User: How can a nanobody grip a surface where greasy side chains and exposed backbone lie among charges that are costly to strip of water? My target is a bacterial endonuclease.

Target: MSRRRKAPTGHVYLIHFQTRYRHAGHYLGFATDLEQRLDQHRAGRGARLLEVVGGAGIGWKVVRVWAGDRAFERTLKRRKKAPKRLCPICRGDTAYDDVDERGLRPPGMDGCGA

Starting nanobody: EVQLVESGGGQVETGGSLRLSCQASGSDFSKINMAWFRQRPGKEREFVATIDSSGDLITYGSSVKGRFTISRDNAKSTVYLQMNSLKPEDTAVYYCYAIRRLRPSWGQGTQVTVSS

Co-folded model of the target and the binder:
């Protein structure tokens, strides 16, 4: 694929939790290398909330991704109830198809079939 | 796999306008978030604008906000970048960008040159 170092691409991404952890049902994040950042999250690293959510056996998946910068992430985080309002699952919306269904799964749901 | 083809680049004087187009194929355009990036001479590729698949979320990089407008026409599977009040620092290769199911796709790029 690409042979040279990937150009930085800023992405804002929204993660939906299978069930709530305390009051949290979502995680809104930013990455300059989205694939690497999501690999960190799948390994239980890179964000304390996702670490404890995974430790509680709660699966999660990425449900939206936008190209954007940190200013965009901050704008979305300042909006009241923004993660729930942006989440297609919570809105019952099937129009979005920009997600990876291989997000972190609860213990014992990791598909090793292959 | 999404295939992206940019057009509309060229040379324009400071203060002028250009409209870039990007036609997408190979996937359902109505479900794809679209964006523009650019690479100025000697610099890393940088974010310019994004428009989500529903058209509800539009955002711009700070250097172009107020001057550039992103839009989409789902019937034509096309995203646009209207560039007004162009400055020499807007000289760059502009790239159309899509990410679907965490798989990025880039166009070939179109050169925009703004002369003083």
């Amino acid at each position: 694929m690409s042979r040279r170092r990937k150009a930085p691409t800023g992405h804002v991404y929204l993660i939906h939790f299978q069930t709530r952890y305390r009051h949290a049902g979502h995680y809104l994040g930013f990455a300059t290398d989205l694939e690497q950042r999501l690999d960190q999250h799948r390994a239980g690293r890179g964000a304390r909330l996702l670490e404890v959510v995974g430790g509680a056996g709660i699966g999660w998946k990425v449900v939206r991704v936008w190209a954007g910068d940190r200013a965009f992430e901050r704008t979305l985080k300042r909006r009241k109830k923004a993660p729930k309002r942006l989440c297609p699952i919570c809105r019952g919306d099937t129009a979005y198809d920009d997600v990876d269904e291989r997000g972190l799964r609860p213990p014992g749901m990791d598909g090793c079939g292959a | 796999e999404v295939q992206l083809v940019e057009s509309g680049g060229g040379q324009v004087e400071t203060g002028g306008s250009l409209r870039l187009s990007c036609q997408a194929s190979g996937s359902d355009f109505s479900k794809i978030n679209m964006a523009w990036f650019r690479q100025r001479p000697g610099k890393e590729r940088e974010f310019v604008a994004t428009i989500d698949s529903s058209g509800d979320l539009i955002t711009y990089g700070s250097s172009v906000k107020g001057r550039f407008t992103i839009s989409r026409d789902n019937a034509k599977s096309t995203v646009y970048l209207q560039m007004n009040s162009l400055k020499p620092e807007d000289t760059a290769v502009y790239y159309c960008y899509a990410i679907r199911r965490l798989r990025p796709s880039w166009g070939q790029g179109t050169q925009v040159t703004v002369s003083s």

Model: It has to cover the nonpolar patches while giving buried polar groups new partners. All structures and binding effects here are computed, not measured. Numbering is sequential along each chain, not by an antibody scheme. Substitutions are always in the nanobody, and each mutant is compared with the baseline, the best design so far.

User: What do Lys31Asp and Tyr97Ser do?

Model: In CDR1, Lys31 rests against target Ala95; in CDR3, Tyr97 hydrogen-bonds to target His11 and touches Ala67. The pair is predicted to diminish binding sharply, leaving no reliable pose. Serine is probably too short to replace the tyrosine, though the charge reversal may also matter.

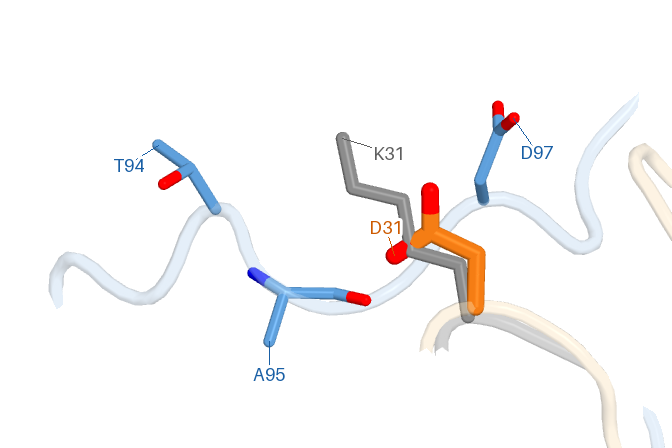
Lys31Asp near target Thr94, Ala95 and Asp97, with the old side chain gray, the new one orange and target residues blue. Only one of the repeated predictions is pictured each time, with dashes for its possible hydrogen bonds; only those that persist from model to model count as bonds in the text.

User: And Thr59Val with Leu102Trp?

Model: Thr59, in CDR2, touches target Phe72, while CDR3's Leu102 nestles against target Leu34, Leu38 and Val99. Predicted binding falls steeply, and the placement becomes uncertain. Valine keeps threonine's shape, so tryptophan's bulk is the likelier suspect.

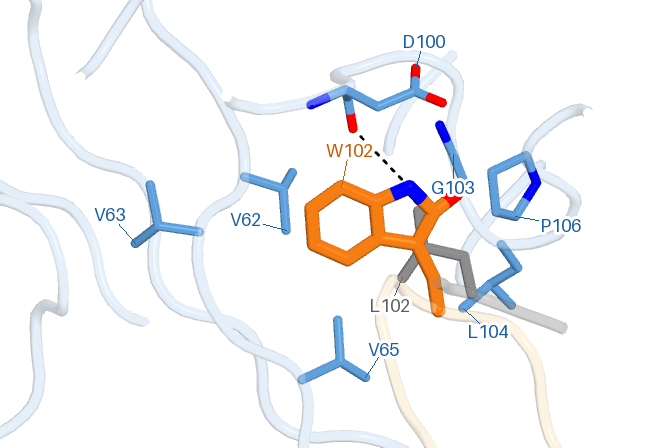
Leu102Trp near target Val62, Val65 and Leu104.

User: What about Leu57Glu and Tyr97Phe?

Model: Leu57, in CDR2, lies against target Trp66 and Leu76, and Tyr97 offers its hydroxyl to target His11. This mutant is predicted to diminish binding greatly, with no settled complex. Charging a greasy contact and deleting a hydrogen bond could each be responsible.

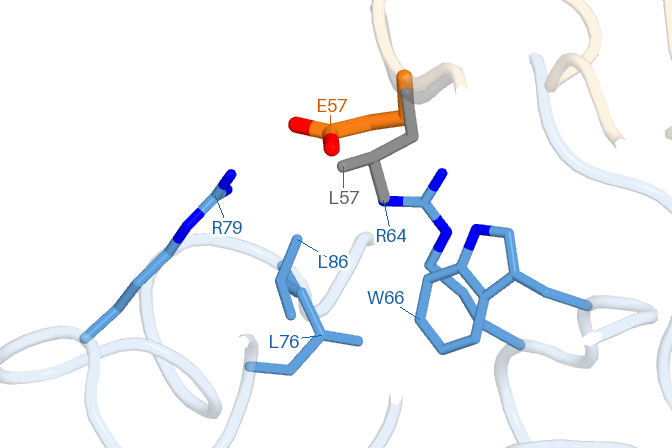
Leu57Glu near target Trp66, Leu76 and Arg79.

User: Suppose CDR3 takes Arg100Glu, Arg101Asn and Leu102Phe.

Model: Both arginines form salt bridges with target Asp97, beside Leu102's hydrophobic contacts. A large loss of binding is predicted, without a dependable pose. The loop probably suffers from facing an aspartate with negative rather than positive charge.

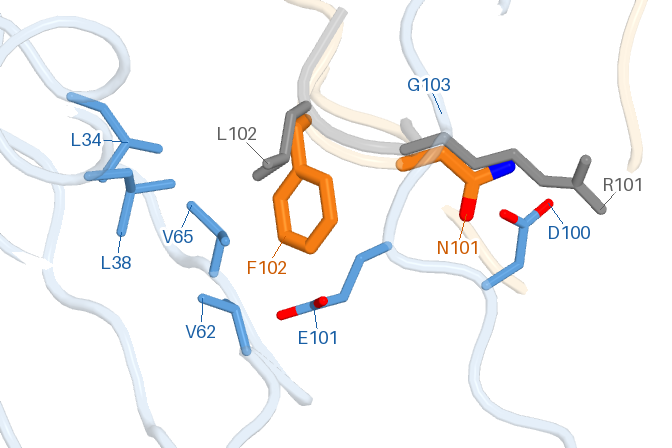
Leu102Phe and Arg101Asn near target Leu34, Leu38 and Asp100.

User: How about Thr59Asn, Tyr97Arg and Arg101Tyr?

Model: The original residues meet target Phe72, His11 and Asp97, respectively. Together the substitutions are predicted to diminish binding severely, and no convincing arrangement emerges. Three contacts change at once, so the cause is unclear.

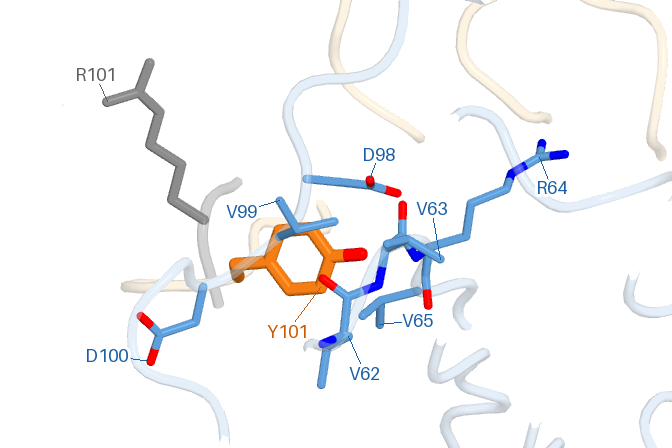
Arg101Tyr near target Val62, Arg64 and Asp98.

User: What happens with Ser30Leu, Thr50Leu and Arg101Asp?

Model: Ser30 has no steady partner, CDR2's Thr50 hydrogen-bonds to the backbone of target Ala67, and Arg101 pairs with target Asp97. Modelled binding drops heavily, with no trustworthy pose. Leucine cannot supply that hydrogen bond, and aspartate may repel the target's acidic stretch.

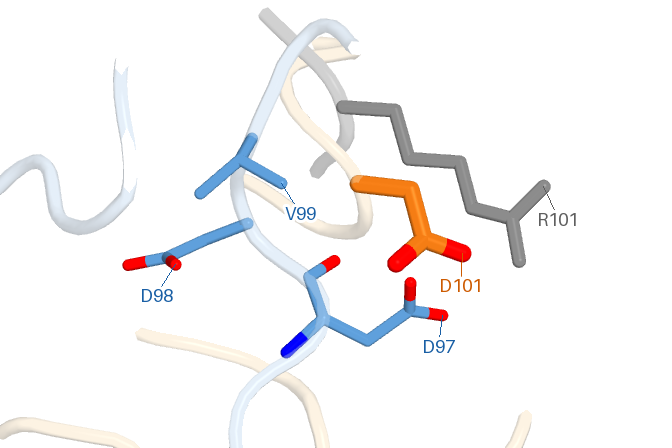
Arg101Asp near target Asp97, Asp98 and Val99.

User: And Arg100Gly with Arg101Lys?

Model: These replace both arginines that pair with target Asp97. They are predicted to diminish binding markedly, leaving the complex unresolved. One positive charge may be insufficient, or glycine may loosen the loop.

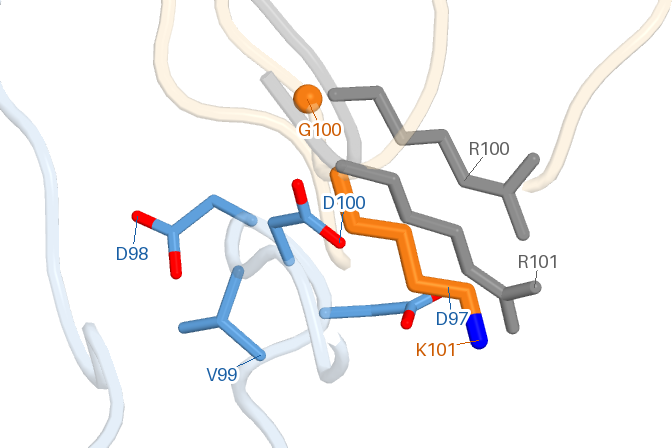
Arg101Lys and Arg100Gly near target Asp97, Asp98 and Asp100.

User: What of Asn33His, Ser54Phe and Arg100Lys?

Model: CDR1's Asn33 hydrogen-bonds to the backbone of target Val65, Ser54 has no lasting contact, and Arg100 pairs with target Asp97. The prediction is much weaker binding and no clear docking. The new rings may crowd the interface, or lysine may imitate arginine poorly.

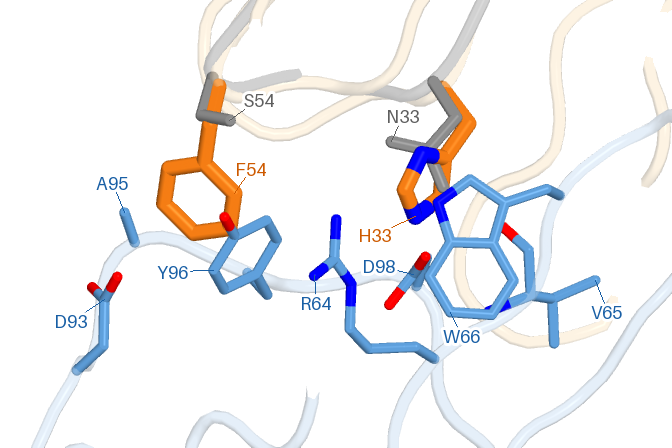
Asn33His and Ser54Phe near target Arg64, Val65 and Trp66.

User: Consider Asp52Asn and Ser54Gly in CDR2.

Model: Asp52 forms a salt bridge with target Arg64, while Ser54 is free. The mutant is predicted to diminish binding drastically and finds no reliable position. Arg64 loses its only acidic partner on the nanobody, a plausible cause, though glycine could contribute.

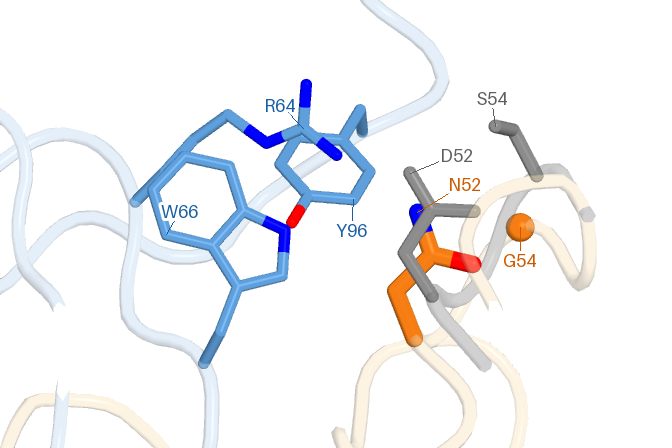
Asp52Asn and Ser54Gly near target Arg64, Trp66 and Tyr96.

User: What about Arg100Gln with Leu102Lys?

Model: Arg100 pairs with target Asp97, and Leu102 sits in the target's aliphatic patch. Predicted binding declines sharply, with the pose in doubt. Net charge is unchanged, but it probably moves from a welcoming spot to a greasy one.

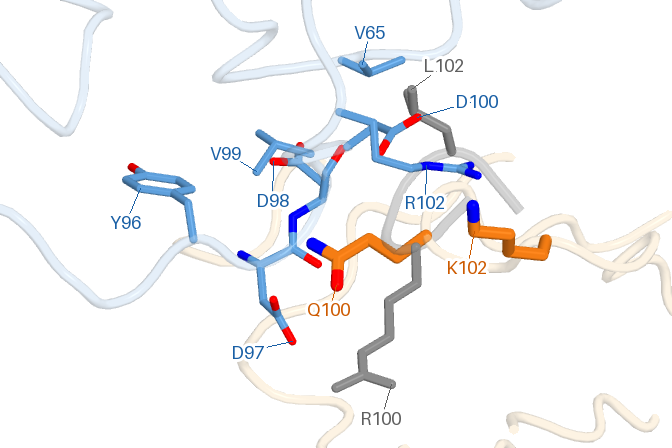
Leu102Lys and Arg100Gln near target Asp97, Val99 and Asp100.

User: And Ser54Leu with Arg101Tyr?

Model: Ser54 lacks a regular partner, whereas Arg101 has its salt bridge to target Asp97. The pair is predicted to diminish binding. The nanobody shifts, Leu54 grazes target Arg91, and Tyr101 only brushes target Val65 and Arg105. Arg100 also loses its salt bridge, so these faint contacts apparently cannot repay two ion pairs.

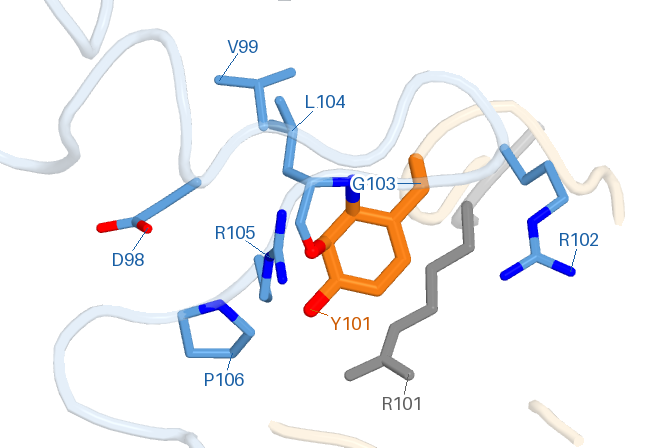
Arg101Tyr near target Asp98, Leu104 and Arg105.

User: What do Asn33Asp, Ser53Arg and Leu57Ile do?

Model: Asn33 bonds to the backbone of target Val65, Ser53 makes no steady contact, and Leu57 touches target Trp66 and Leu76. This combination is predicted to boost binding and becomes the baseline.

In a shifted pose, Asp33 forms a salt bridge with target Arg64 and hydrogen-bonds to Trp66. Ile57 meets target Phe72, Leu76 and Arg79, and the nanobody's Lys31 gains a salt bridge to target Asp93. Arg53 lies against target Arg64 despite their like charges, perhaps tolerated because acids are nearby. The new ion pairs and packing may explain the gain, but no single substitution can be credited.

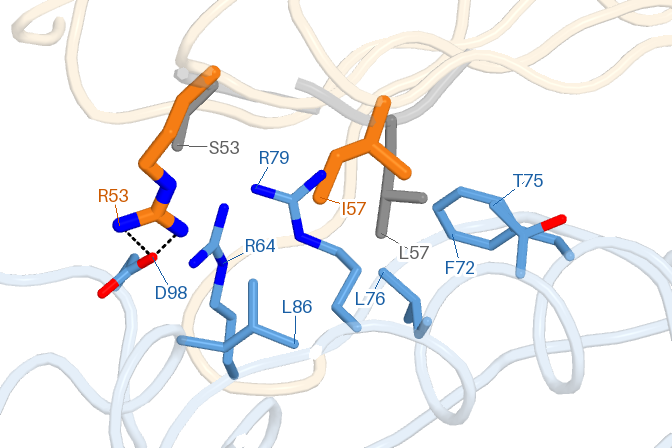
Leu57Ile and Ser53Arg near target Arg64, Phe72, Leu76 and Arg79.

User: From there, what about Asp33Gly and Arg101Lys?

Model: Asp33 engages target Arg64 and Trp66, while Arg101 now touches target Asp97 and Asp98 and hydrogen-bonds to their backbone. A large drop in binding is predicted, with no credible pose. Glycine removes all of Asp33's side-chain contacts, which probably matters, although lysine may share the blame.

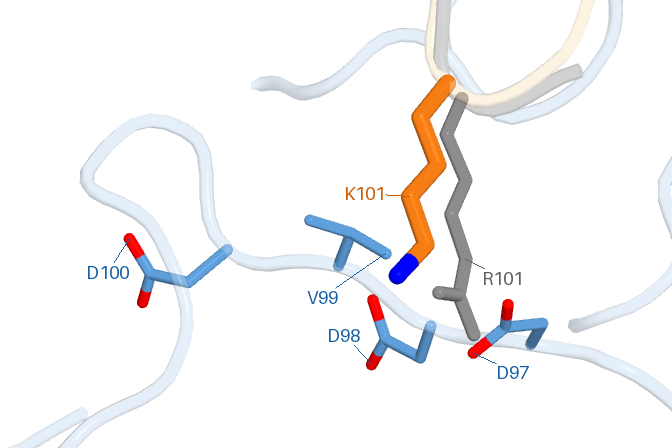
Arg101Lys near target Asp97, Asp98 and Val99.

User: And Asp52Ser with Ile58Thr?

Model: Asp52 pairs with target Arg64, and CDR2's Ile58 has no consistent target contact. The mutant is predicted to boost binding, so both substitutions join the baseline.

Ser52 only skims Arg64, and Thr58 remains uninvolved. The nanobody's Asp56 gains a salt bridge to target Arg79, while Lys31 loses its own to target Asp93. These contacts do not fully explain the gain. Unlike in the Asp52Asn mutant, however, Asp33 is there to pair with Arg64, which may make Asp52 dispensable.

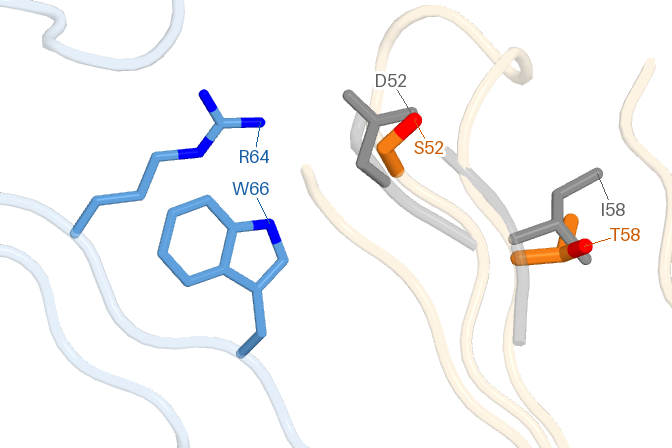
Asp52Ser and Ile58Thr, with target Arg64 and Trp66.

User: How do Asp33Asn and Arg53Lys fare?

Model: Both original residues touch target Arg64, Asp33 through a salt bridge. The substitutions are predicted to diminish binding strongly, and the placement turns unreliable. The starting design has asparagine here too, but it also has Asp52. Now Arg64 probably faces a positive lysine with no compensating acid.

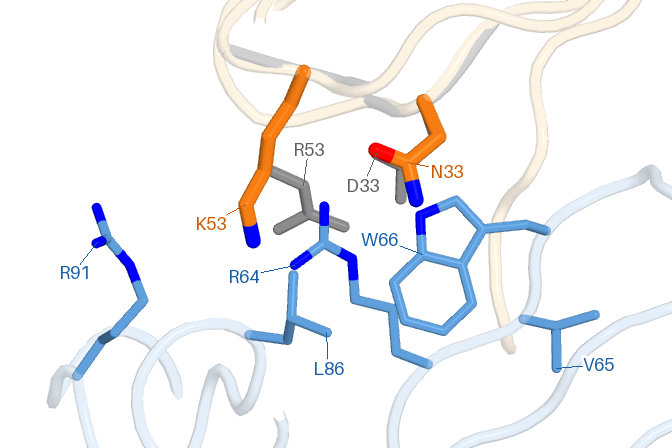
Asp33Asn and Arg53Lys near target Arg64, Val65 and Trp66.

User: What about Asp33Arg, Arg53Gly and Leu102Ile?

Model: Asp33 and Arg53 flank target Arg64, and Leu102 now rests on target Leu104. Computed binding is far weaker, with no well-defined complex. Turning Arg64's acidic partner into another arginine seems the likeliest cause, though it is not tested alone.

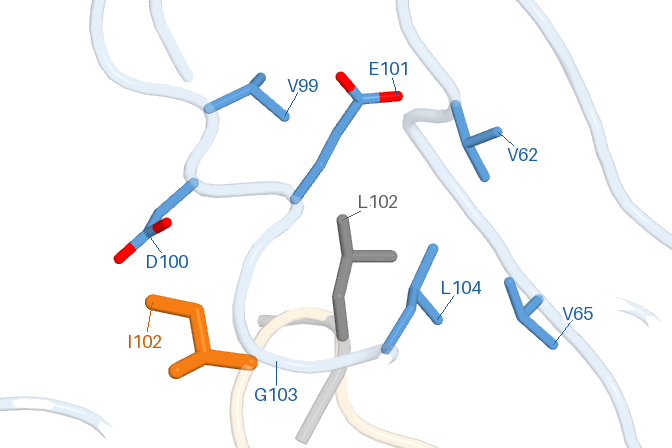
Leu102Ile near target Val62, Val65 and Leu104.

User: Which design is best overall?

Model: The one carrying Asn33Asp, Asp52Ser, Ser53Arg, Leu57Ile and Ile58Thr. It has a confidently modelled interface and is predicted to bind far better than the start.

Its sequence: EVQLVESGGGQVETGGSLRLSCQASGSDFSKIDMAWFRQRPGKEREFVATISRSGDITTYGSSVKGRFTISRDNAKSTVYLQMNSLKPEDTAVYYCYAIRRLRPSWGQGTQVTVSS

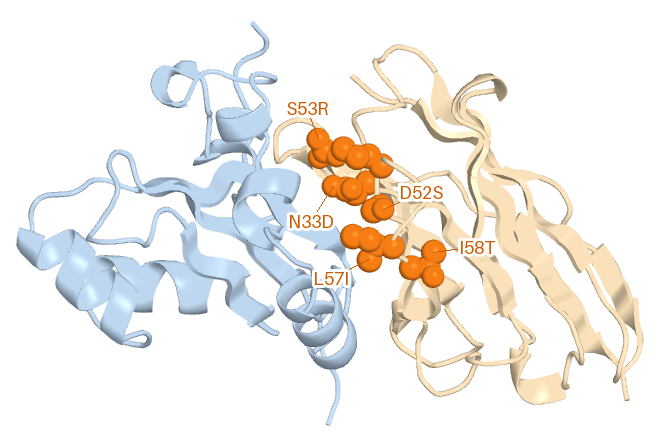
The whole final complex, with the target pale blue, the nanobody pale orange and side chains that differ from the start as orange spheres.

User: So what does this target want from a binder?

Model: The predictions favor an acid facing target Arg64, here Asp33, and the best design pairs another, Asp56, with target Arg79. They favor compact side chains, Ile57 and Thr59, against the helical patch of target Phe72 and Leu76. Along the target's strands, Thr50 hydrogen-bonds to the Ala67 backbone, Tyr97 to His11, and Ile99 covers His11 and Val65. The framework's Phe37, Phe47 and Trp106 add aromatic cover around target Pro8 and Ala67, while Leu102 supplies an aliphatic contact with target Leu104.

The predictions disfavor leaving target Arg64 without an acid, putting charge at nanobody positions 57 or 102, enlarging Leu102, or replacing Tyr97 or Thr50. They also favor keeping Arg100 and Arg101, although neither holds a steady contact in the final model. Every mutant combines substitutions, so these preferences remain inferences.